**Small helical binders for a bacterial cupin: a walk through one design campaign**

The target is a cupin type-1 domain-containing protein from Acidobacteriota, and the binder is a 94-residue minibinder. Everything here was computed: the structures are models, and any effect on binding is a prediction that nobody has tested at the bench.

Target sequence: MRHTMLTTRRALTAMVFVIAMTVCSYAQSAGAGSAQRGPSSPARPFVVRTAQSLADLERRLQPDNKVEDLIGGEGMQTRVAVQHEKNRSGAAAELHDASDDVYYVLEGSATLTLGGKLESPREVEPGEWRSPRIVGGQTFEIKKGDLVVVPRGTPHQRSTAGQDFTMILIKVFAEPLPPAAKQRGASAGKEQKQ

Starting design: NLEDEIEDRLAQLDQLRAQFAGDDELAGDFDYMEEMLEYAQRRAERLRRAAEDSDSDSSSSASSASQLEAIRDKFNELSDEMFDVYREAMRRRQ

Folding the sequences together gives this model.
Amino acid sequence: MRHTMLTTRRALTAMVFVIAMTVCSYAQSAGAGSAQRGPSSPARPFVVRTAQSLADLERRLQPDNKVEDLIGGEGMQTRVAVQHEKNRSGAAAELHDASDDVYYVLEGSATLTLGGKLESPREVEPGEWRSPRIVGGQTFEIKKGDLVVVPRGTPHQRSTAGQDFTMILIKVFAEPLPPAAKQRGASAGKEQKQ
Amino acid sequence: NLEDEIEDRLAQLDQLRAQFAGDDELAGDFDYMEEMLEYAQRRAERLRRAAEDSDSDSSSSASSASQLEAIRDKFNELSDEMFDVYREAMRRRQ
């Protein structure tokens, strides 16, 4: 049955609805093809950081464990931050169900274990796993200028015992970040990094 | 309350860290325990703040009670593990 079939029978009262037909154009905001399908608007203002500004930031983050976000938050699938760690010898092993990590080392060095399996894993937040150690895997020394890509589901553990370490951290999320992401001042250098 | 208990456990962990200073393997175990206790603390804090906004949704208060119980269970597990780490540390010292 066509929708018009029902309408034409009562359409003559529809003189009253001629204005309603015009109001049908008001439903254009719900209409598909003419719903102004155009290029997206940006979720956030773009960011450009010069090498010098990154070097200055690296120095400013010392000597404490600190993270400064360059871009991220609600609506983004990417978080980019500069993270400084000082002399940390037992950071939990981690696995993210729903995000990839990318590290680019700005200064210092670290020991990084990748792969294998988390021993006695604990889910500390939905999709966020922690463990005291990795069983198996491969261990690398990473230093200034090195790039690491850690796909989601990959166990990883970093140690910076004996020196300072600064990296660009990029997280790529499977889904856009929700509004509640800023509840704990995560960009203020809380230990919630990784 | 649970947040106070977690804070007390963190203070106890600091005492253990001082007692076993210089043992790099135990330092790693203590760092892990601290991180896990801090996660539990943040979850409990968020839940308390959500309860303070209880005018928003009464059905969520039943869910909040269930989540609080889960945090308490996690805290009890972490406390037991902290004790186990302590016992292992004492065994190593003989």
């Amino acid at each position: 049955m066509r929708h018009t079939m029902l309408t034409t029978r009562r359409a003559l009262t529809a003189m009253v609805f001629v204005i309603a037909m015009t109001v049908c154009s008001y439903a254009q905001s719900a209409g598909a093809g003419s719903a102004q399908r155009g290029p997206s608007s940006p979720a956030r203002p773009f960011v450009v950081r010069t090498a010098q500004s990154l070097a200055d930031l690296e120095r400013r983050l010392q000597p404490d464990n600190k993270v400064e976000d360059l871009i991220g938050g609600e609506g983004m699938q990417t978080r980019v931050a500069v993270q400084h760690e000082k002399n940390r010898s037992g950071a939990a092993a981690e696995l993210h169900d729903a995000s990839d990590d990318v590290y680019y080392v700005l200064e210092g060095s670290a020991t990084l274990t990748l792969g294998g399996k988390l021993e006695s894993p604990r889910e500390v937040e939905p999709g966020e796993w922690r463990s005291p150690r990795i069983v198996g895997g491969q261990t690398f020394e990473i230093k200034k200028g090195d790039l690491v890509v850690v796909p989601r589901g990959t166990p990883h553990q970093r140690s910076t015992a004996g020196q300072d370490f600064t990296m660009i951290l990029i997280k790529v999320f499977a889904e856009p970040l929700p509004p509640a992401a800023k509840q704990r001042g995560a960009s203020a250098g809380k230990e919630q990094k990784q | 309350n649970l947040e106070d208990e977690i804070e007390d456990r963190l203070a106890q962990l600091d005492q253990l860290r001082a007692q076993f200073a210089g043992d790099d393997e135990l330092a790693g175990d203590f760092d892990y325990m601290e991180e896990m206790l801090e996660y539990a603390q943040r979850r409990a804090e968020r839940l308390r703040r959500a309860a303070e906004d209880s005018d928003s949704d009464s059905s969520s208060s039943a869910s909040s009670a269930s989540q609080l119980e889960a945090i308490r269970d996690k805290f009890n597990e972490l406390s037991d593990e902290m004790f186990d780490v302590y016992r292992e540390a004492m065994r190593r010292r003989q």

In its model, the starting design met the target mostly through its second helix. Near the start of that helix, the binder's D29 formed a salt bridge with the target's R133, while D31 sat against G90. Binder Y32 lay across A92, R130, S131 and P132. Binder E35 paired with R130 and hydrogen-bonded to the backbone of A92, although the target's E94, also negative, was close by. Further along, M36 rested on V124 and R130, Y39 covered V124, E125 and R130 with a hydrogen bond to R130, and R46 paired with E125. From the third helix, E77 and E81 both reached the target's R122. So the site offered several arginines, a small nonpolar patch and some exposed loop backbone. Each design below was compared with the best one so far, which I'll call the reference.

1. The first design carried two edits, Q to R at position 19 and S to T at position 54. Honestly, the double mutant looked like a wash in the predictions. Neither residue had a steady contact with the target, before or after. The model did lose the salt bridge between the binder's D29 and the target's R133, with no clear cost. The reference stayed as it was.

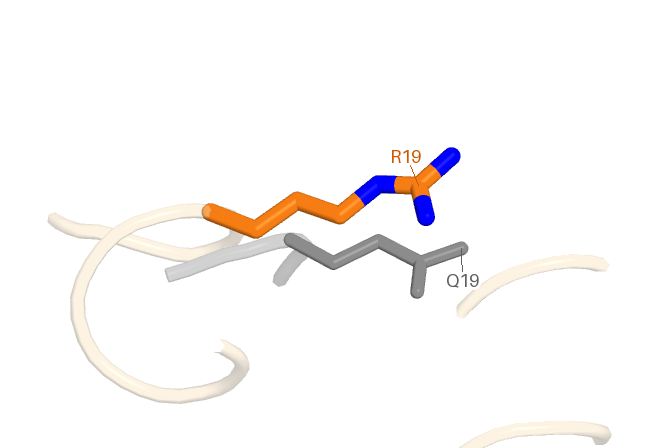
Q to R at position 19, old side chain gray and new one orange, with no target residue (blue) close enough to be drawn. Throughout, dashed lines are the polar contacts of just the one model drawn; the text follows the consensus of the predictions, so the two can differ.

2. Change: E to R at position 35, R to Y at position 42 and R to Q at position 49. Predicted effect on the binder's hold on the target: looser. E35 had paired with the target's R130 and held the backbone of A92; positions 42 and 49 had no steady contact. No reliable model of the new contacts came out. A positive side chain facing R130 would probably repel it, but three edits moved together, so the blame can't be assigned. None was kept.

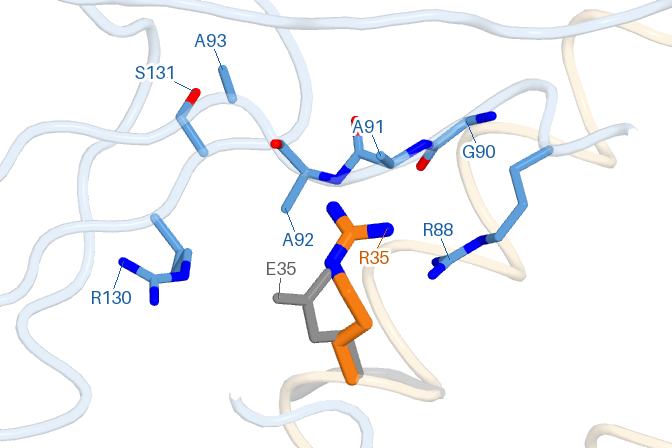
E to R at position 35, laid onto the earlier design's pose, near target residues R88, G90, A91, A92, A93, R130 and S131.

3. Logged A to R at position 27, Y to L at position 39 and L to R at position 78. Predicted affinity for the target: worsened. Y39 had been a substantial contact, covering V124, E125 and R130, while A27 and L78 only grazed S89 and R122. The new contacts could not be modelled reliably. Placing a positive charge beside the target's R122 was a plausible problem, though the group doesn't isolate it. The reference held.

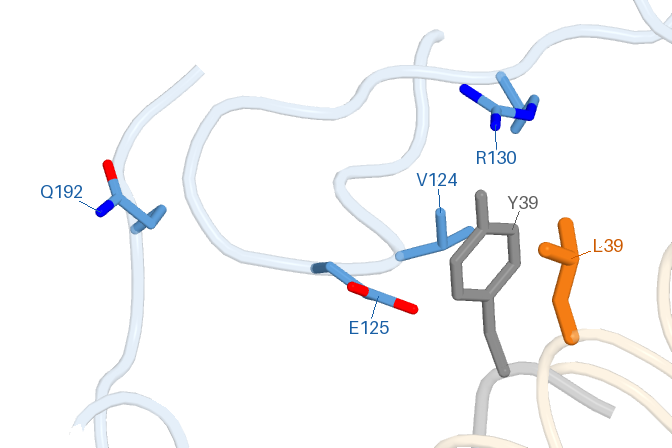
Y to L at position 39, with target residues V124, E125, R130 and Q192.

4. Computed R to D at position 49 vs. the running best; predicted outcome flat for binding. This was a full charge reversal, yet the residue had no steady target contact in either form, which probably explains the quiet result. The binder's E35 lost its hydrogen bond to the backbone of A92 in this model, again without a visible penalty. The reference was unchanged.

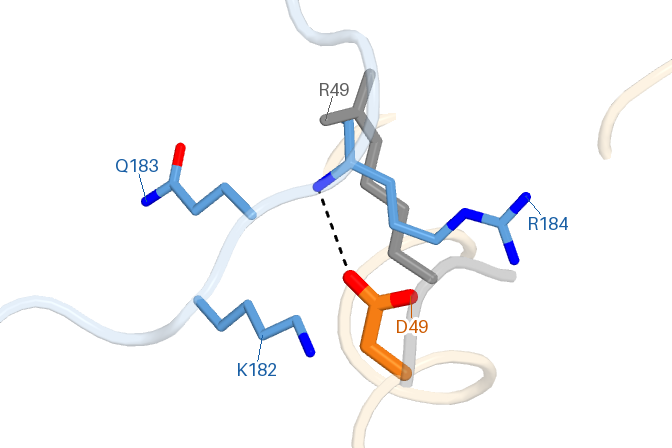
R to D at position 49, with target residues K182, Q183 and R184.

5. Next came S to T at position 54, on its own. Honestly, this mutant also looked like a wash by prediction. The loop residue stayed clear of steady contact, and threonine is a close relative of serine, so little change was to be expected. Elsewhere, M36 picked up a contact with the target's R122 and E35 let go of the A92 backbone. The edit was not carried forward.

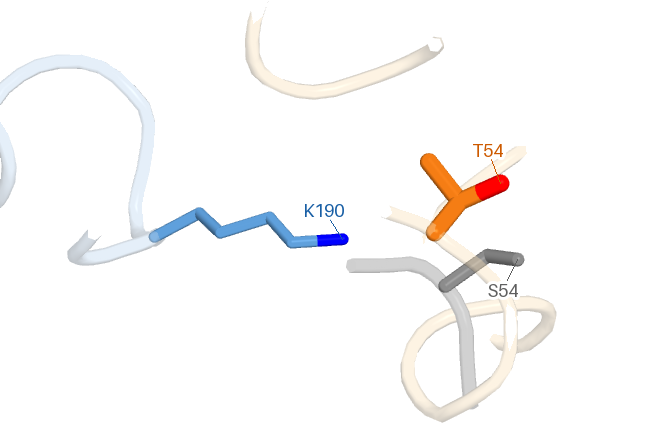
S to T at position 54, with target residue K190.

6. Change: R to Y at position 42, alone. Predicted effect on the binder's hold on the target: looser. This one is instructive because R42 had no steady contact to lose, and the tyrosine version gave no trustworthy view of what replaced it. The contacts therefore don't explain the result. It does show that this edit could have contributed to the poor showing of the second design. R42 stayed.

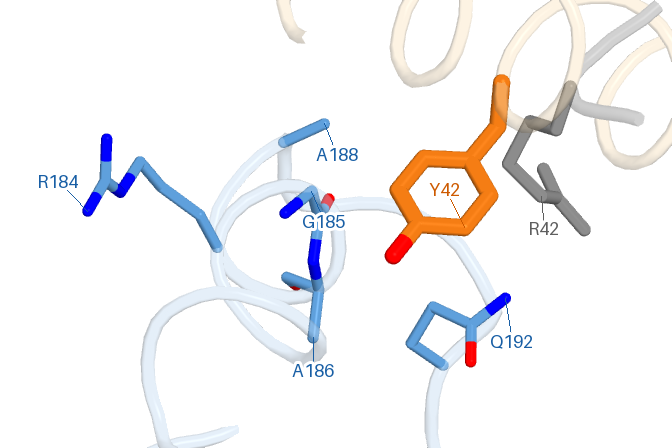
R to Y at position 42, with target residues R184, G185, A186, A188 and Q192.

7. Logged Y to E at position 32. Predicted affinity for the target: worsened. In the reference, Y32 lay over A92, R130, S131 and P132, one of the broadest contacts in the interface. Glutamate is negative and might have been expected to like R130, but it has no aromatic ring, and losing that surface over A92 and P132 probably cost more. The new contacts were not modelled with confidence. Y32 remained in the reference.

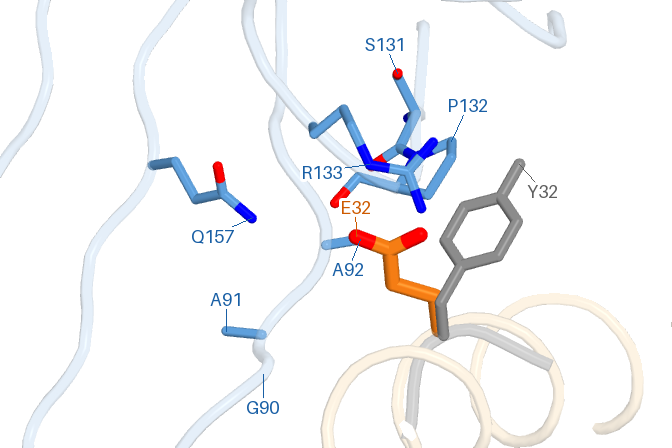
Y to E at position 32, laid onto the earlier design's pose, near target residues G90, A91, A92, S131, P132, R133 and Q157.

8. Computed E to W at position 45, K to A at position 74 and E to S at position 81 vs. the running best; predicted outcome flat for binding. E45 had no steady contact and K74 only brushed E123 and V124, but E81 had a salt bridge with the target's R122. Serine can't replace that charge. Perhaps E77, which also paired with R122, covered the loss; without a reliable model, that stays a guess. The reference kept its original residues.

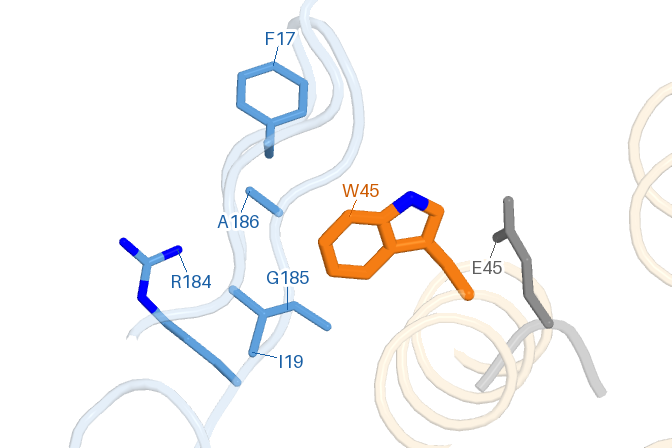
E to W at position 45, with target residues F17, I19, R184, G185 and A186.

9. The next design had D to K at position 31, Y to K at position 39 and R to N at position 46. Honestly, the triple mutant looked like a step backward in the predictions. D31 had touched G90, Y39 had covered V124, E125 and R130, and R46 had paired with E125. Lysine at 39 would probably be poorly placed beside the target's R130, and asparagine at 46 lacks the charge to pair with E125. The individual shares are unknown, and nothing was carried forward.

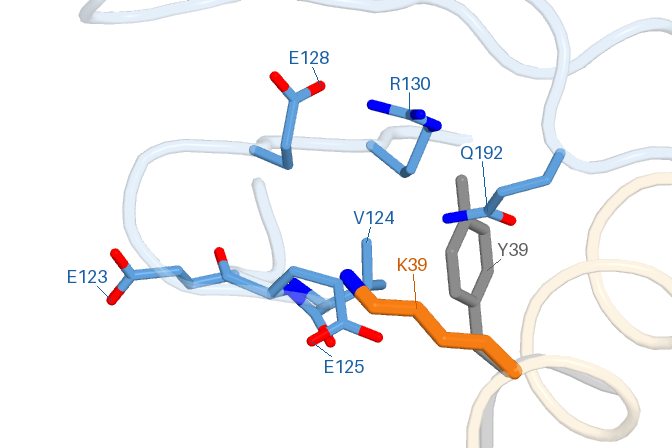
Y to K at position 39, laid onto the earlier design's pose, near target residues E123, V124, E125, E128, R130 and Q192.

10. Change: G to I at position 28, D to N at position 31 and K to L at position 74. Predicted effect on the binder's hold on the target: tighter, and by a large margin. G28 had only grazed G90, whereas I28 lay against P132 and R133. N31 kept a light touch on S89 and G90, and L74 lightly met R122 and V124. Elsewhere, E25 gained a salt bridge with R133, while E35 gave up its pairing with R130. The extra nonpolar surface at 28 likely helped, but the three edits share the credit. All three entered the new reference.

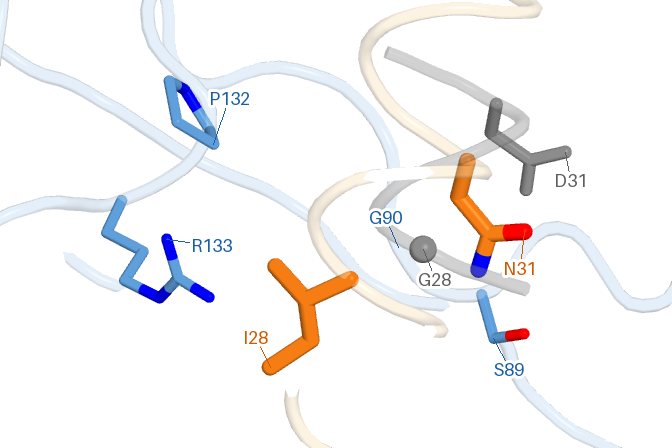
G to I at position 28 and D to N at position 31, with target residues S89, G90, P132 and R133.

11. Logged E to M at position 25, D to S at position 29 and E to K at position 35. Predicted affinity for the target: worsened, and badly. In the reference, E25 and D29 both paired with the target's R133, with E25 adding a hydrogen bond from its own backbone. E35 paired with R88 and held the A92 backbone. The design removed three negative charges from an arginine-rich edge, a likely reason for the drop, though no single edit can be singled out. The reference stood.

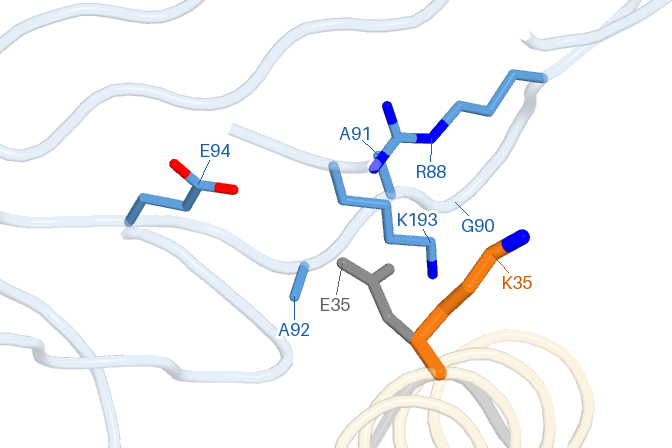
E to K at position 35, laid onto the earlier design's pose, near target residues R88, G90, A91, A92, E94 and K193.

12. Computed Y to N at position 32, E to L at position 35 and E to Y at position 38 vs. the running best; predicted outcome strongly negative for binding. Y32 had covered A92, R130, S131 and P132 and hydrogen-bonded to R122, while E35 had its salt bridge with R88. E38 had no steady contact. Asparagine offers far less surface than tyrosine, and leucine has no charge for R88, so both changes may have hurt. The reference was retained.

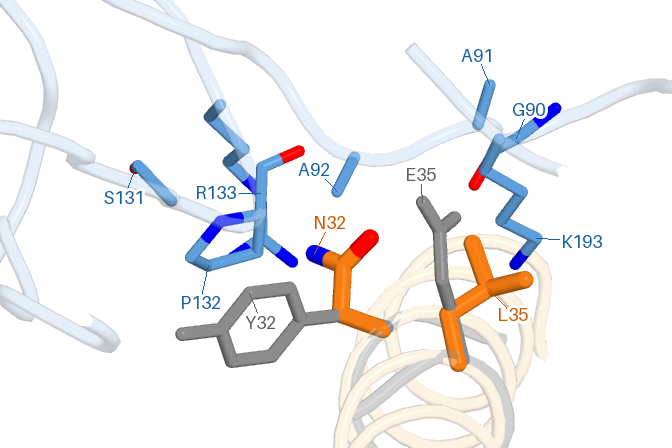
Y to N at position 32 and E to L at position 35, laid onto the earlier design's pose, near target residues G90, A91, A92, S131, P132, R133 and K193.

13. Then a single edit, N to R at position 76. Honestly, this mutant looked like a wash in the predictions. Although it sits on the third helix next to E77, position 76 had no steady target contact as asparagine or as arginine. The added charge apparently found nothing to act on. The reference kept N76.

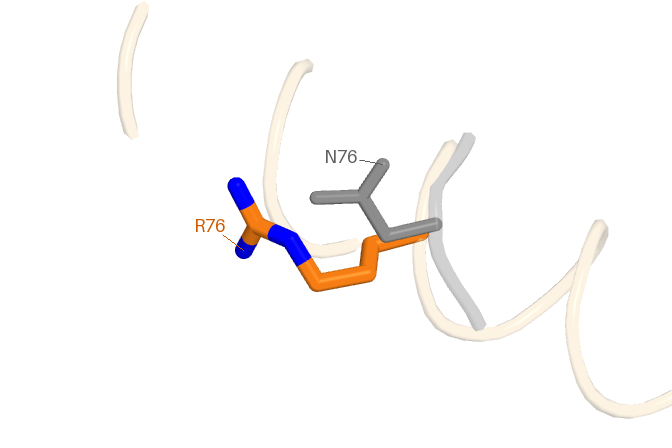
N to R at position 76, with no target residue close enough to be drawn.

14. Change: Y to Q at position 32 and E to M at position 35. Predicted effect on the binder's hold on the target: much looser. Glutamine is polar but has no ring to spread over A92 and P132, and methionine is long enough but uncharged, so it can't pair with R88. Either loss could plausibly matter; the pair doesn't separate them, and the new contacts were not reliably modelled. Y32 and E35 both stayed.

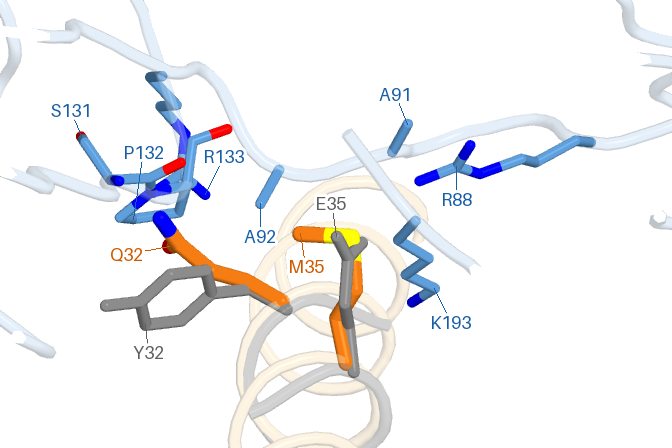
Y to Q at position 32 and E to M at position 35, laid onto the earlier design's pose, near target residues R88, A91, A92, S131, P132, R133 and K193.

15. Logged R to L at position 42, E to D at position 77 and L to F at position 78. Predicted affinity for the target: worsened. L42 made only light contact with E125, G189 and K190. D77 kept the salt bridge with R122, but F78 lost the slight touch L78 had there. The binder also shifted: I28 came off R133, and Y32 lost A92 and its hydrogen bond to R122, while E35 regained R130. Those losses may be part of the story, but the edits can't be untangled. The reference didn't change.

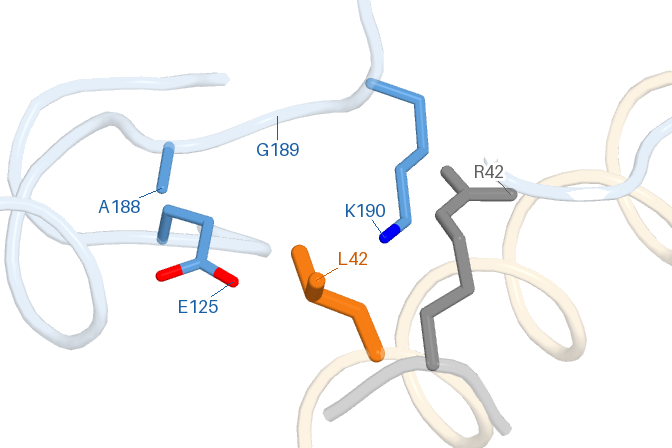
R to L at position 42, the old binder laid onto the new pose, with target residues E125, A188, G189 and K190.

16. Computed Y to V at position 39 vs. the running best; predicted outcome positive for binding. Y39 had covered V124 and E125 and hydrogen-bonded to E125; V39 kept only V124. The pose shifted, though, and E35 gained R130, M36 gained V124 and R46 gained E125, while E35 lost R88 and the A92 backbone. A small nonpolar side chain probably suits V124 while leaving E125 to R46. The earlier leucine at 39 came with two added arginines, so it doesn't settle the point. V39 joined the reference.

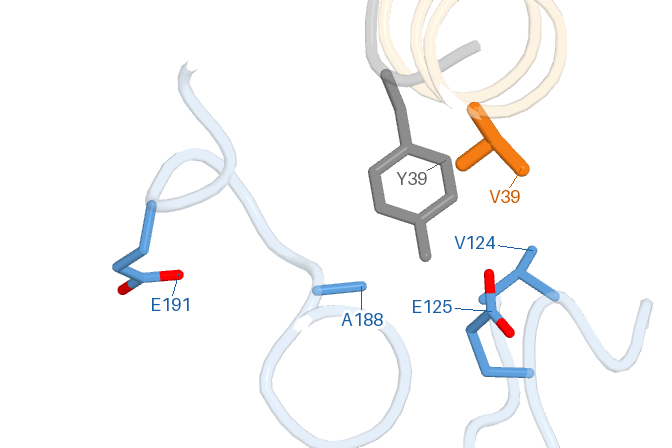
Y to V at position 39, with target residues V124, E125, A188 and E191.

17. The next pair was E to D at position 77 and L to V at position 78. Honestly, the double mutant looked like a step backward by prediction. That is awkward to explain: D77 kept the salt bridge with R122, V78 met R122 more firmly than L78 had, and E35 regained the A92 backbone. The one listed loss was N31's hydrogen bond to the backbone of S89. The contacts don't account for the result, and the reference kept E77 and L78.

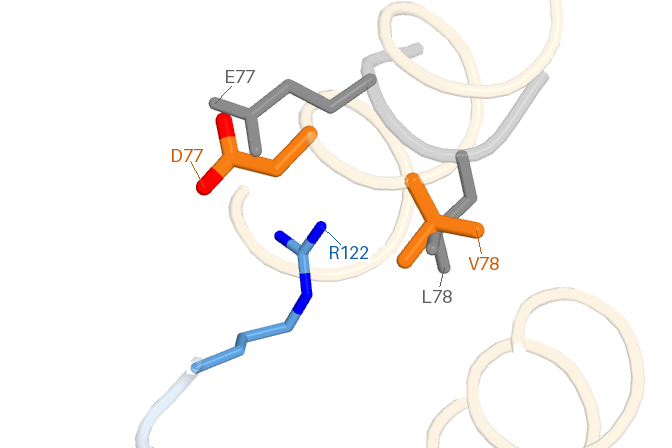
E to D at position 77 and L to V at position 78, with target residue R122.

18. Change: M to L at position 33 and M to V at position 36. Predicted effect on the binder's hold on the target: tighter. Position 33 had no steady contact in either form. V36 gave up R122 but kept V124 and R130, and after a shift in pose I28 gained P132 while E35 recovered R88 and the A92 backbone. Compact, nonpolar valine is a reasonable match for V124, but the two edits were never separated. Both were carried forward.

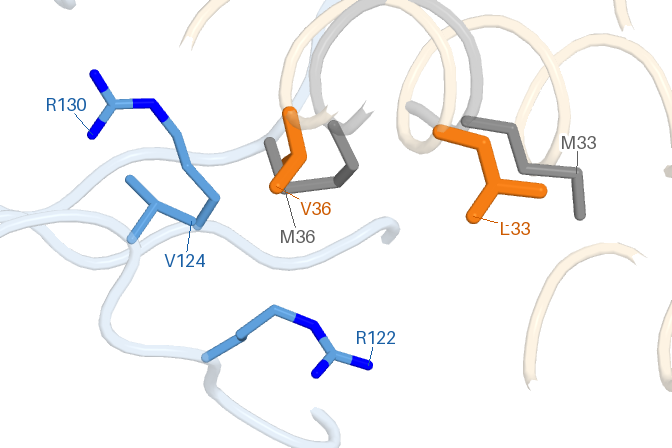
M to L at position 33 and M to V at position 36, with target residues R122, V124 and R130.

That last design was the overall best, predicted to be far better than the start. It carries I28, N31, L33, V36, V39 and L74.

Final design: NLEDEIEDRLAQLDQLRAQFAGDDELAIDFNYLEEVLEVAQRRAERLRRAAEDSDSDSSSSASSASQLEAIRDLFNELSDEMFDVYREAMRRRQ

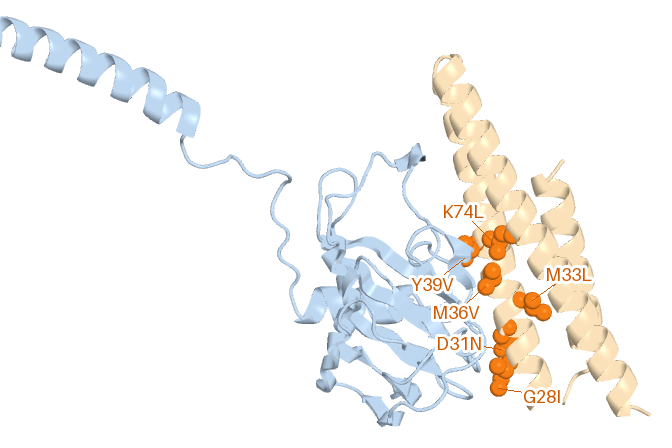
The whole final complex, target pale blue and binder pale orange, with the side chains that differ from the start as orange spheres.

So what does this target want from a binder? The predictions favor a second helix that matches charge with charge and nonpolar with nonpolar. Acids belong opposite the arginines: D29 toward R133, E35 toward R88, and E77 and E81 toward R122. Replacing E35 with R, K, L or M always went with a worse prediction, though never as a lone edit. E81 looks less critical, since a group that removed it came out flat.

Position 32 favors tyrosine, whose ring covers R130, S131 and P132. Glutamate there was worse by itself, and asparagine and glutamine appeared in pairs or groups that did much worse. Around V124, small nonpolar residues are favored: V39 has the clearest support, as a lone edit, while V36 and L74 arrived in company. I28 against P132 and R133 has similar shared support, as does N31, which holds the backbone of S89 and G90. R46 suits the target's E125.

The predictions advise against positive charge facing the arginines, and against trading Y32 for a smaller or charged residue. They also favor leaving R42, E77 and L78 alone, even though the contacts don't fully say why. Positions 19, 54 and 76 tolerated their edits with little predicted change, as did 49 when changed to aspartate, so they offer room for other needs but little obvious leverage on binding.